Designing a minibinder against a Mixta ribosomal-protein-serine acetyltransferase

How can a small protein cover a surface where oily side chains, opposite charges and flexible-looking loops lie side by side? Burying nonpolar atoms is generally favorable, but each polar group pulled out of water needs a new partner. This is the problem posed by a site on ribosomal-protein-serine acetyltransferase from Mixta. Every structure and verdict on binding below comes from computation, with nothing tested by experiment.

The target sequence is: MEIYLRPMLAADAADYAAAINESLFSLQPWMSWAHENYQPEEAVEWFRLIDRQREKGEANEMGIFAASDDRFLGAAGIRYRQTPEENSAIGYWVRQKEQRKGIAHQAVMQLAREGFRRPEINIIEILAAEDNHASRAVALSCGARLIGLRYGLIVMDQGPVTAAIYHLRREDFLQR

The 71-residue starting binder is: MKKLKDMTEKEIVDEIVKVAREEKEKHGLPGGPYIRRTKIVDGELKITFYDPGMSKELEEEIRKEVKKVIK

Predicted starting complex, target first:
Amino acid sequence: MEIYLRPMLAADAADYAAAINESLFSLQPWMSWAHENYQPEEAVEWFRLIDRQREKGEANEMGIFAASDDRFLGAAGIRYRQTPEENSAIGYWVRQKEQRKGIAHQAVMQLAREGFRRPEINIIEILAAEDNHASRAVALSCGARLIGLRYGLIVMDQGPVTAAIYHLRREDFLQR
Amino acid sequence: MKKLKDMTEKEIVDEIVKVAREEKEKHGLPGGPYIRRTKIVDGELKITFYDPGMSKELEEEIRKEVKKVIK
Repeated sequence: MEIYLRPMLAADAADYAAAINESLFSLQPWMSWAHENYQPEEAVEWFRLIDRQREKGEANEMGIFAASDDRFLGAAGIRYRQTPEENSAIGYWVRQKEQRKGIAHQAVMQLAREGFRRPEINIIEILAAEDNHASRAVALSCGARLIGLRYGLIVMDQGPVTAAIYHLRREDFLQR
Repeated sequence: MKKLKDMTEKEIVDEIVKVAREEKEKHGLPGGPYIRRTKIVDGELKITFYDPGMSKELEEEIRKEVKKVIK
């Protein structure tokens, strides 16, 4: 299915909260912010935070929408490196009932294309919990390379976990 | 007080997360911290956070509190 990305607005907050509440079984193992009874007011506050980050050029967090009917499918974003020791990173989640339709792959490819327009960015990371096979498969489908496993790059409610580190490389991506 | 040279990576991360959660709770912030990077540069612990709800001021406060428990 064809998708587009755009900033989420206050009018999207109810759909955002509904998507989280409908997707808890697939999100909660990996996403500490995905709790029961997620409220639209929490989404509005989140949208304000990510709007400020976008204005500063620090990140670009977006809603994923179906091109055919504009329904909310999930979220994806890029966080730009702030120091020489960091890499920029892409994160994503897809509404549980919309999974396995190539949505996350398309979102990652679009965000990576935008990120590599910055000439100083040669690597974009995708981090996934070691056991999050779905997220790891998306990274591989985008041409990312597994670099290693590292404890503590992802923190869940029960504590830090081992993350798989994937790198999308500029030279590999731009030959597509 | 723990010495950085005597700690495993897991111990370092666990201590940072403990401190970060305590400091976030003082500021009424939900959820756990997302720690992107820890590195040792010239014998010093460098911490990179990813937590959109945290101000840079809170990040620095957490770094200060970590230094009180890890040398």

Initially, the binder's first helix lies against target Y151 and the loop that follows, its first strand reaches target E125, and its P52 rests on target W46. Each mutant is compared with the parent, the best design so far. Mutations are always in the binder, and target residues are identified as such.

What does V13M, in the first helix, do to binding?

Prediction: The mutant underperforms in silico. V13 nestles against target Y151, G152 and P160, whereas the methionine version cannot be placed on the target with confidence. A longer side chain may not fit, though the uncertain structure cannot confirm this. V13 stays.

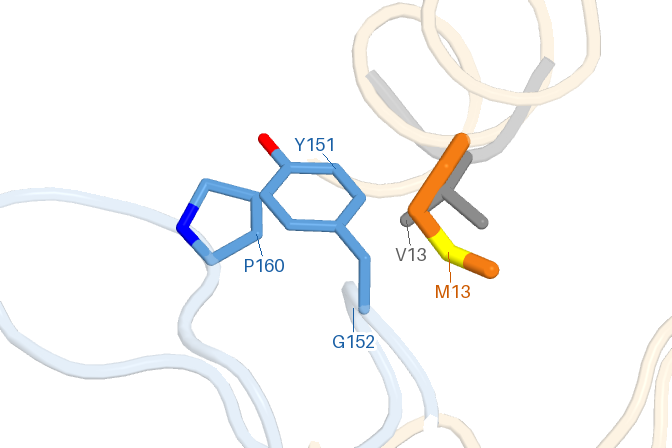
V13M is shown near target Y151, G152 and P160, with the old side chain gray, the new one orange and target residues blue. Only one of the repeated predictions is pictured each time, with dashes for its possible hydrogen bonds; the text counts only contacts that most of the models share.

What follows from combining P33G, in a loop, with R36Q and R37M, in the first strand?

Prediction: Predicted affinity rises sharply, and this becomes the parent. Both arginines give up salt bridges to target E125, but R36 also stops crowding the like charge of target R79. Q36 now pairs backbone to backbone with target L153, and M37 leans on that leucine. G33 and Y34 form backbone hydrogen bonds with target V155, as do G32 with target D157 and G33 with target S32. This strand-like pairing plausibly outweighs the lost salt bridges, but no single mutation can take the credit.

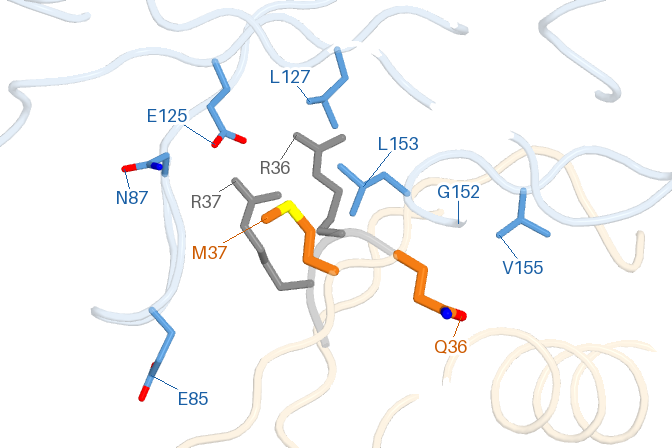
R36Q and R37M are shown with target E125, L127, G152, L153 and V155.

How does I35Q, in the same strand, compare?

Prediction: The modelled interaction gets stronger. I35 touches target L127, while Q35 lies against target I154, and neighboring Q36 gains a hydrogen bond to the backbone of target G152. The strand seems to settle better along the target loop. Q35 is carried forward.

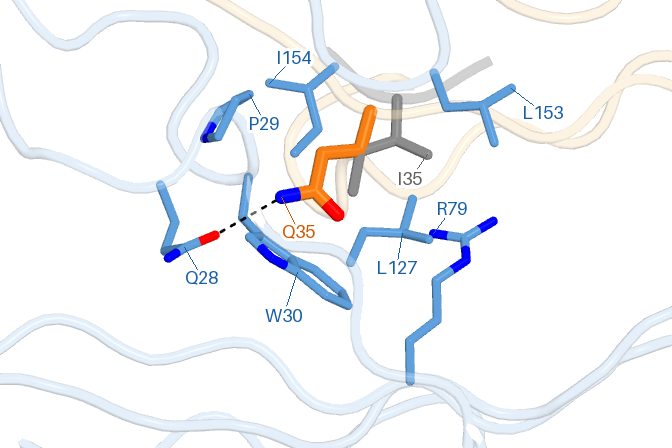
I35Q is shown with target W30, R79, L127, L153 and I154.

What happens with the loop mutations Y34E, P52V and G53D together?

Prediction: This mutant is expected to be a much weaker binder and is dropped. E34 keeps tyrosine's contacts with target V155. V52 trades target W46 for target R79, and D53 finds no lasting partner where glycine skims target W46 and L49. Added charge near nonpolar surfaces or the lost tryptophan contact could be responsible, but the effects cannot be separated.

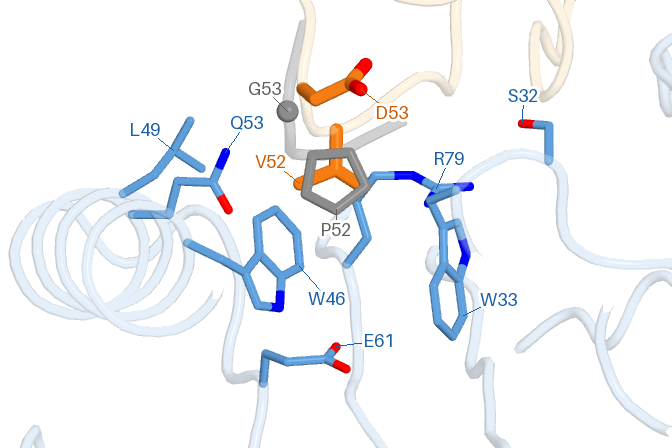
P52V and G53D are shown with target W46, L49, Q53 and R79.

What about P52A alone?

Prediction: Predicted affinity is essentially unchanged, so the parent stands. Alanine still touches target W46 but loses proline's backbone hydrogen bond to target Q53. Neither that bond nor the ring appears essential.

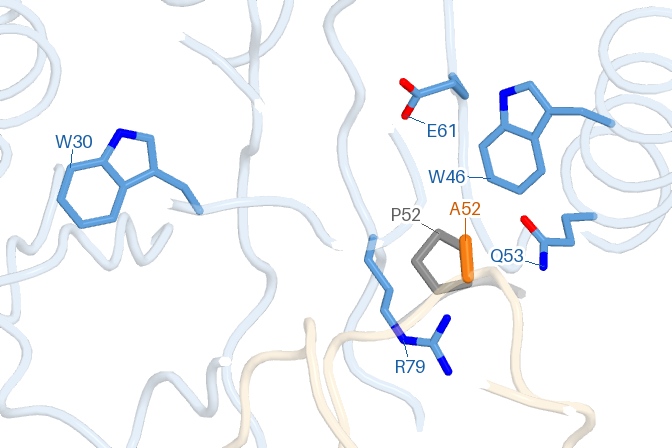
P52A is shown with target W46, Q53, E61 and R79.

What is the effect of reversing a first-helix charge with R21E?

Prediction: The modelled interaction gets weaker. R21 hydrogen-bonds to the backbone of target M156 and D157 and rests against D157, while E21 merely grazes target V155. Glutamate cannot donate those bonds and may be repelled by the aspartate. R21 is retained.

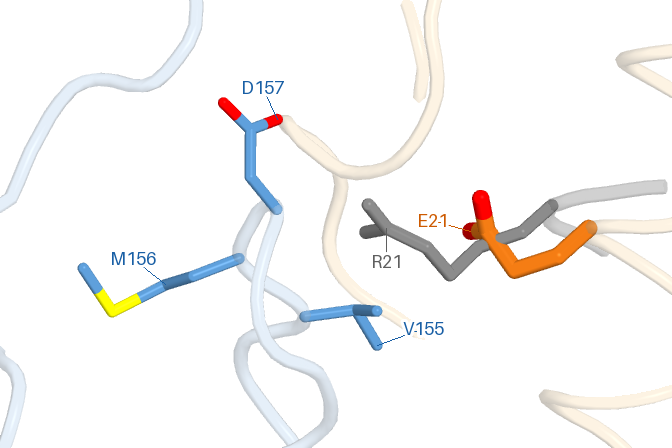
R21E is shown with target V155, M156 and D157.

How do E9D and R21L in the first helix fare alongside Y34F in the loop?

Prediction: Predicted affinity falls steeply, and none is kept. The shorter D9 loses the salt bridge from E9 to target R150, and L21 forfeits arginine's hold on target M156 and D157. F34 preserves the contacts with target V155. The lost polar links are the likeliest cause, although the missing hydroxyl is not tested alone.

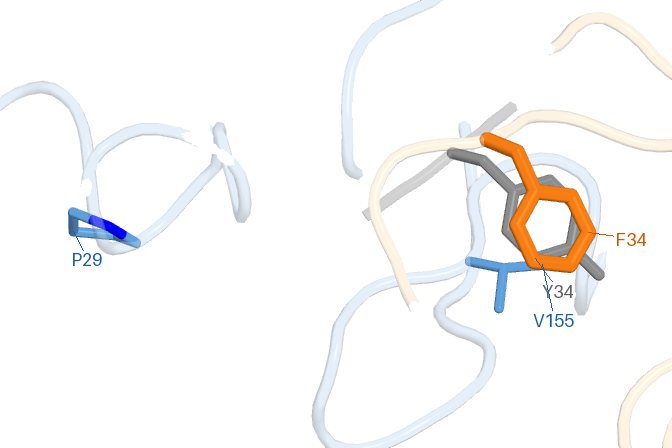
Y34F is shown with target P29 and V155.

Valine generally suits strands, so what does Q36V do?

Prediction: The mutant is expected to be a weaker binder. V36 keeps the backbone pairing with target L153 but loses glutamine's packing against it and the hydrogen bond to target G152. A new contact between K39 and target E85 apparently does not compensate. Q36 remains.

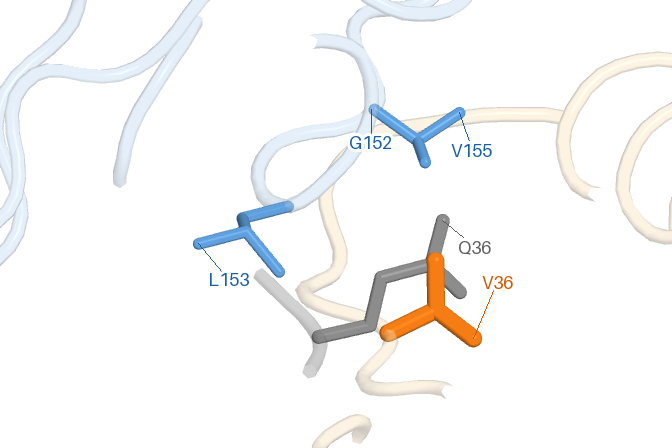
Q36V is shown with target G152, L153 and V155.

What results from Y34L by itself?

Prediction: It underperforms the parent in silico and is set aside. Like tyrosine, L34 touches target V155 and pairs with its backbone. Elsewhere, D14 loses its packing against target Y151, and V17 against target P160. The tyrosine may help position the helix, since the local contacts offer no explanation.

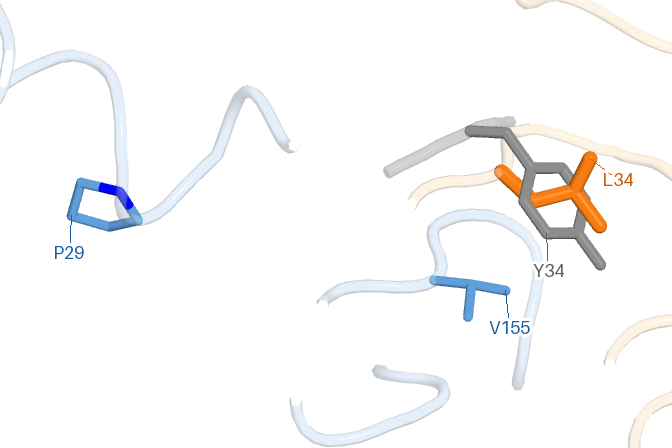
Y34L is shown with target P29 and V155.

How does another first-helix charge reversal, K10D, turn out?

Prediction: The modelled interaction holds steady, and the parent is unchanged. Both lysine and aspartate lie against target Y151, suggesting that this contact does not depend on the sign of the charge.

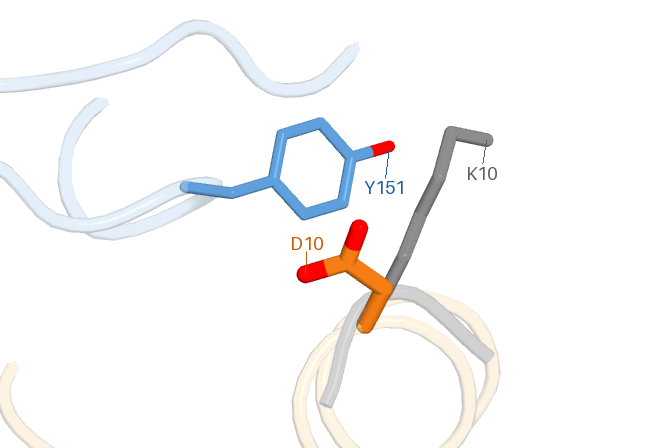
K10D is shown beside target Y151.

What does leucine do in the loop, as P52L?

Prediction: This mutant outperforms the parent in silico and replaces it. L52 keeps proline's contact with target W46 and backbone bond to target Q53, and also reaches target A59, E61 and R79. D51 gains a hydrogen bond to target S32, and K56 a salt bridge to target E58. Leucine probably fills space that proline and alanine leave empty.

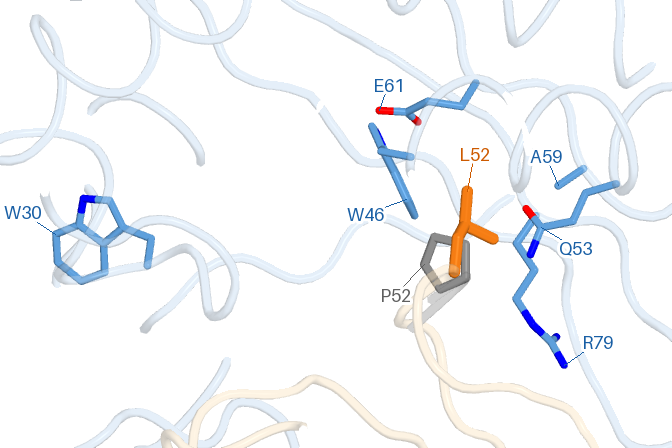
P52L is shown with target W46, Q53, A59, E61 and R79.

What comes of V17T in the first helix, G33L in the loop and K39R in the first strand?

Prediction: The modelled interaction gets far weaker, so all are discarded. T17 still meets target V155 and P160, but brings a hydroxyl to that nonpolar patch. Where G33 now only brushes the target, L33 makes backbone bonds to target S32 and V155 and touches target M156. R39 loses lysine's hydrogen bond to the backbone of target E85. Packing also disappears between Q36 and target L153, V41 and target E85, and Y50 and target A89. Despite some new contacts, the fit seems disturbed, with no one mutation clearly responsible.

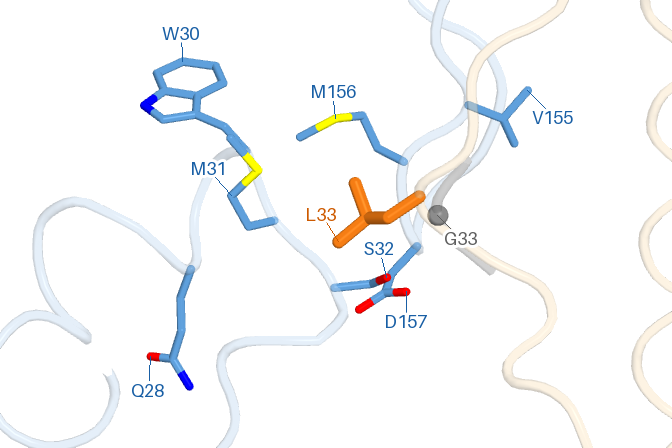
G33L is shown with target S32, V155, M156 and D157.

How does the loop respond to D51T?

Prediction: Predicted affinity falls. D51 hydrogen-bonds to target S32, whereas T51 only skims target R79. L52 also loses its backbone bond to target Q53, and V41 its contact with target E85. Aspartate may anchor this loop, and it is kept.

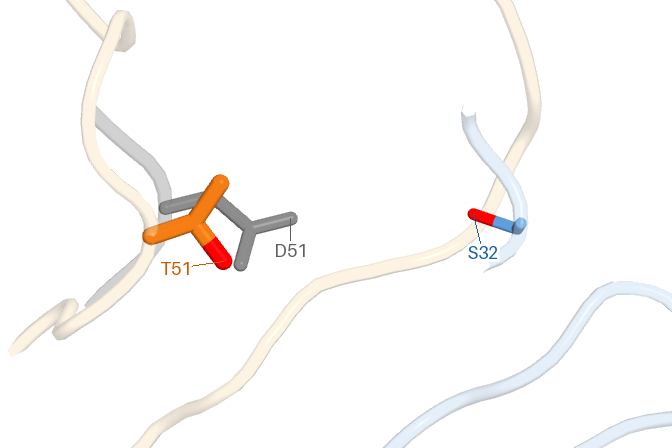
D51T is shown beside target S32.

What does an aromatic ring do in the first helix, as K10F?

Prediction: The mutant performs on a par with the parent in silico and is not adopted. F10 touches target Y151 just as lysine does. V13 gains contact with target P160, while D14 loses its packing against target Y151. Position 10 appears tolerant of quite different side chains.

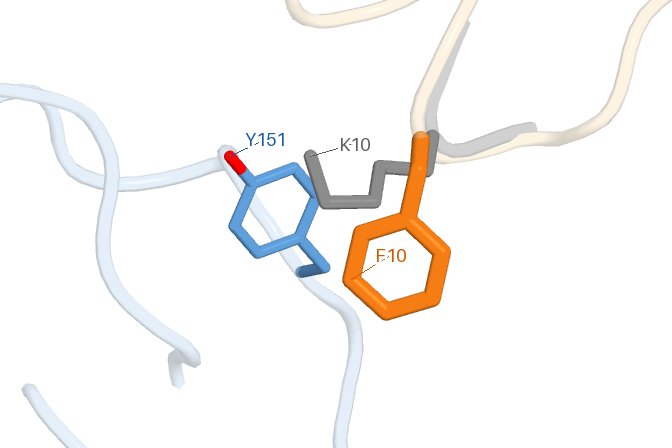
K10F is shown beside target Y151.

And what does a ring do in the first strand, as Q35Y?

Prediction: A much weaker binder is expected, so Q35 stays. Y35 still touches target I154, but Q36 loses its packing against target L153, and T38 its hydrogen bonds to target R150. New contacts from V13 to target P160 and Y50 to target R79 seem a poor exchange. The bulky ring may push the strand out of position.

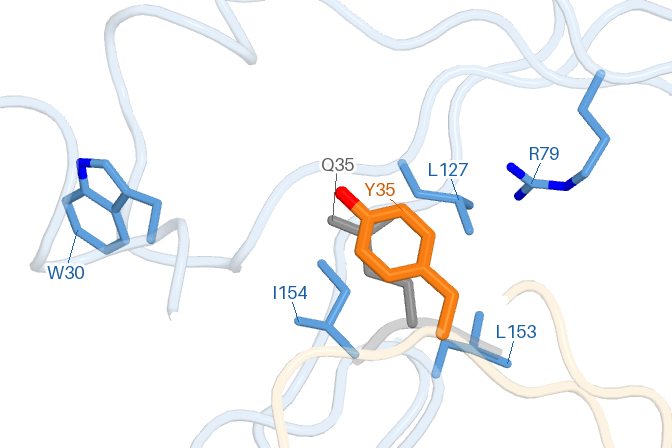
Q35Y is shown with target W30, R79, L127, L153 and I154.

The best design overall carries P33G, I35Q, R36Q, R37M and P52L. It far outperforms the starting binder in silico, and its interface is predicted with confidence.

Its sequence is: MKKLKDMTEKEIVDEIVKVAREEKEKHGLPGGGYQQMTKIVDGELKITFYDLGMSKELEEEIRKEVKKVIK

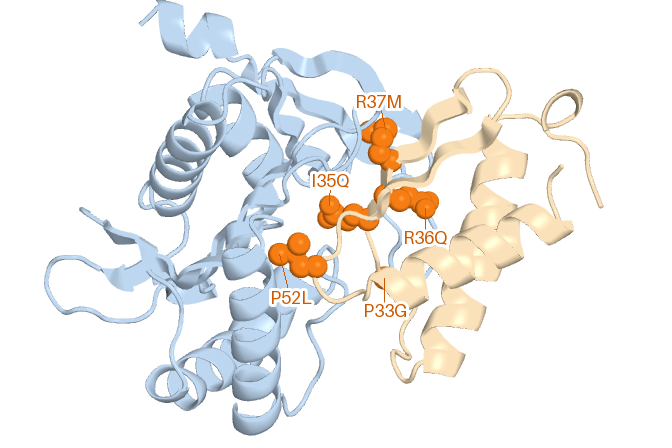
The final complex shows the target in pale blue, the binder in pale orange and the side chains that differ from the start as orange spheres.

What, then, does this target want? The predictions favor a binder whose residues 32 to 38 run along the target segment from R150 to D157, making backbone hydrogen bonds. Within that stretch they favor Y34 over leucine, Q35 over isoleucine or tyrosine, and Q36 over valine for its reach to target G152. G33 and M37, the latter against target L153 and I165, belong to the favored arrangement but are not tested singly.

In the first helix, the models favor compact V13 by target Y151 and a hydrogen-bond donor, R21, at target M156 and D157. E9 pairs with target R150, though its separate value is unknown, and position 10 is permissive. In the later loop, they favor D51 facing target S32 and a roomy aliphatic side chain, L52, beside target W46. They argue against extra bulk at 13 or 35, an acid at 21 and threonine at 51, and against assuming that a salt bridge is always worth keeping.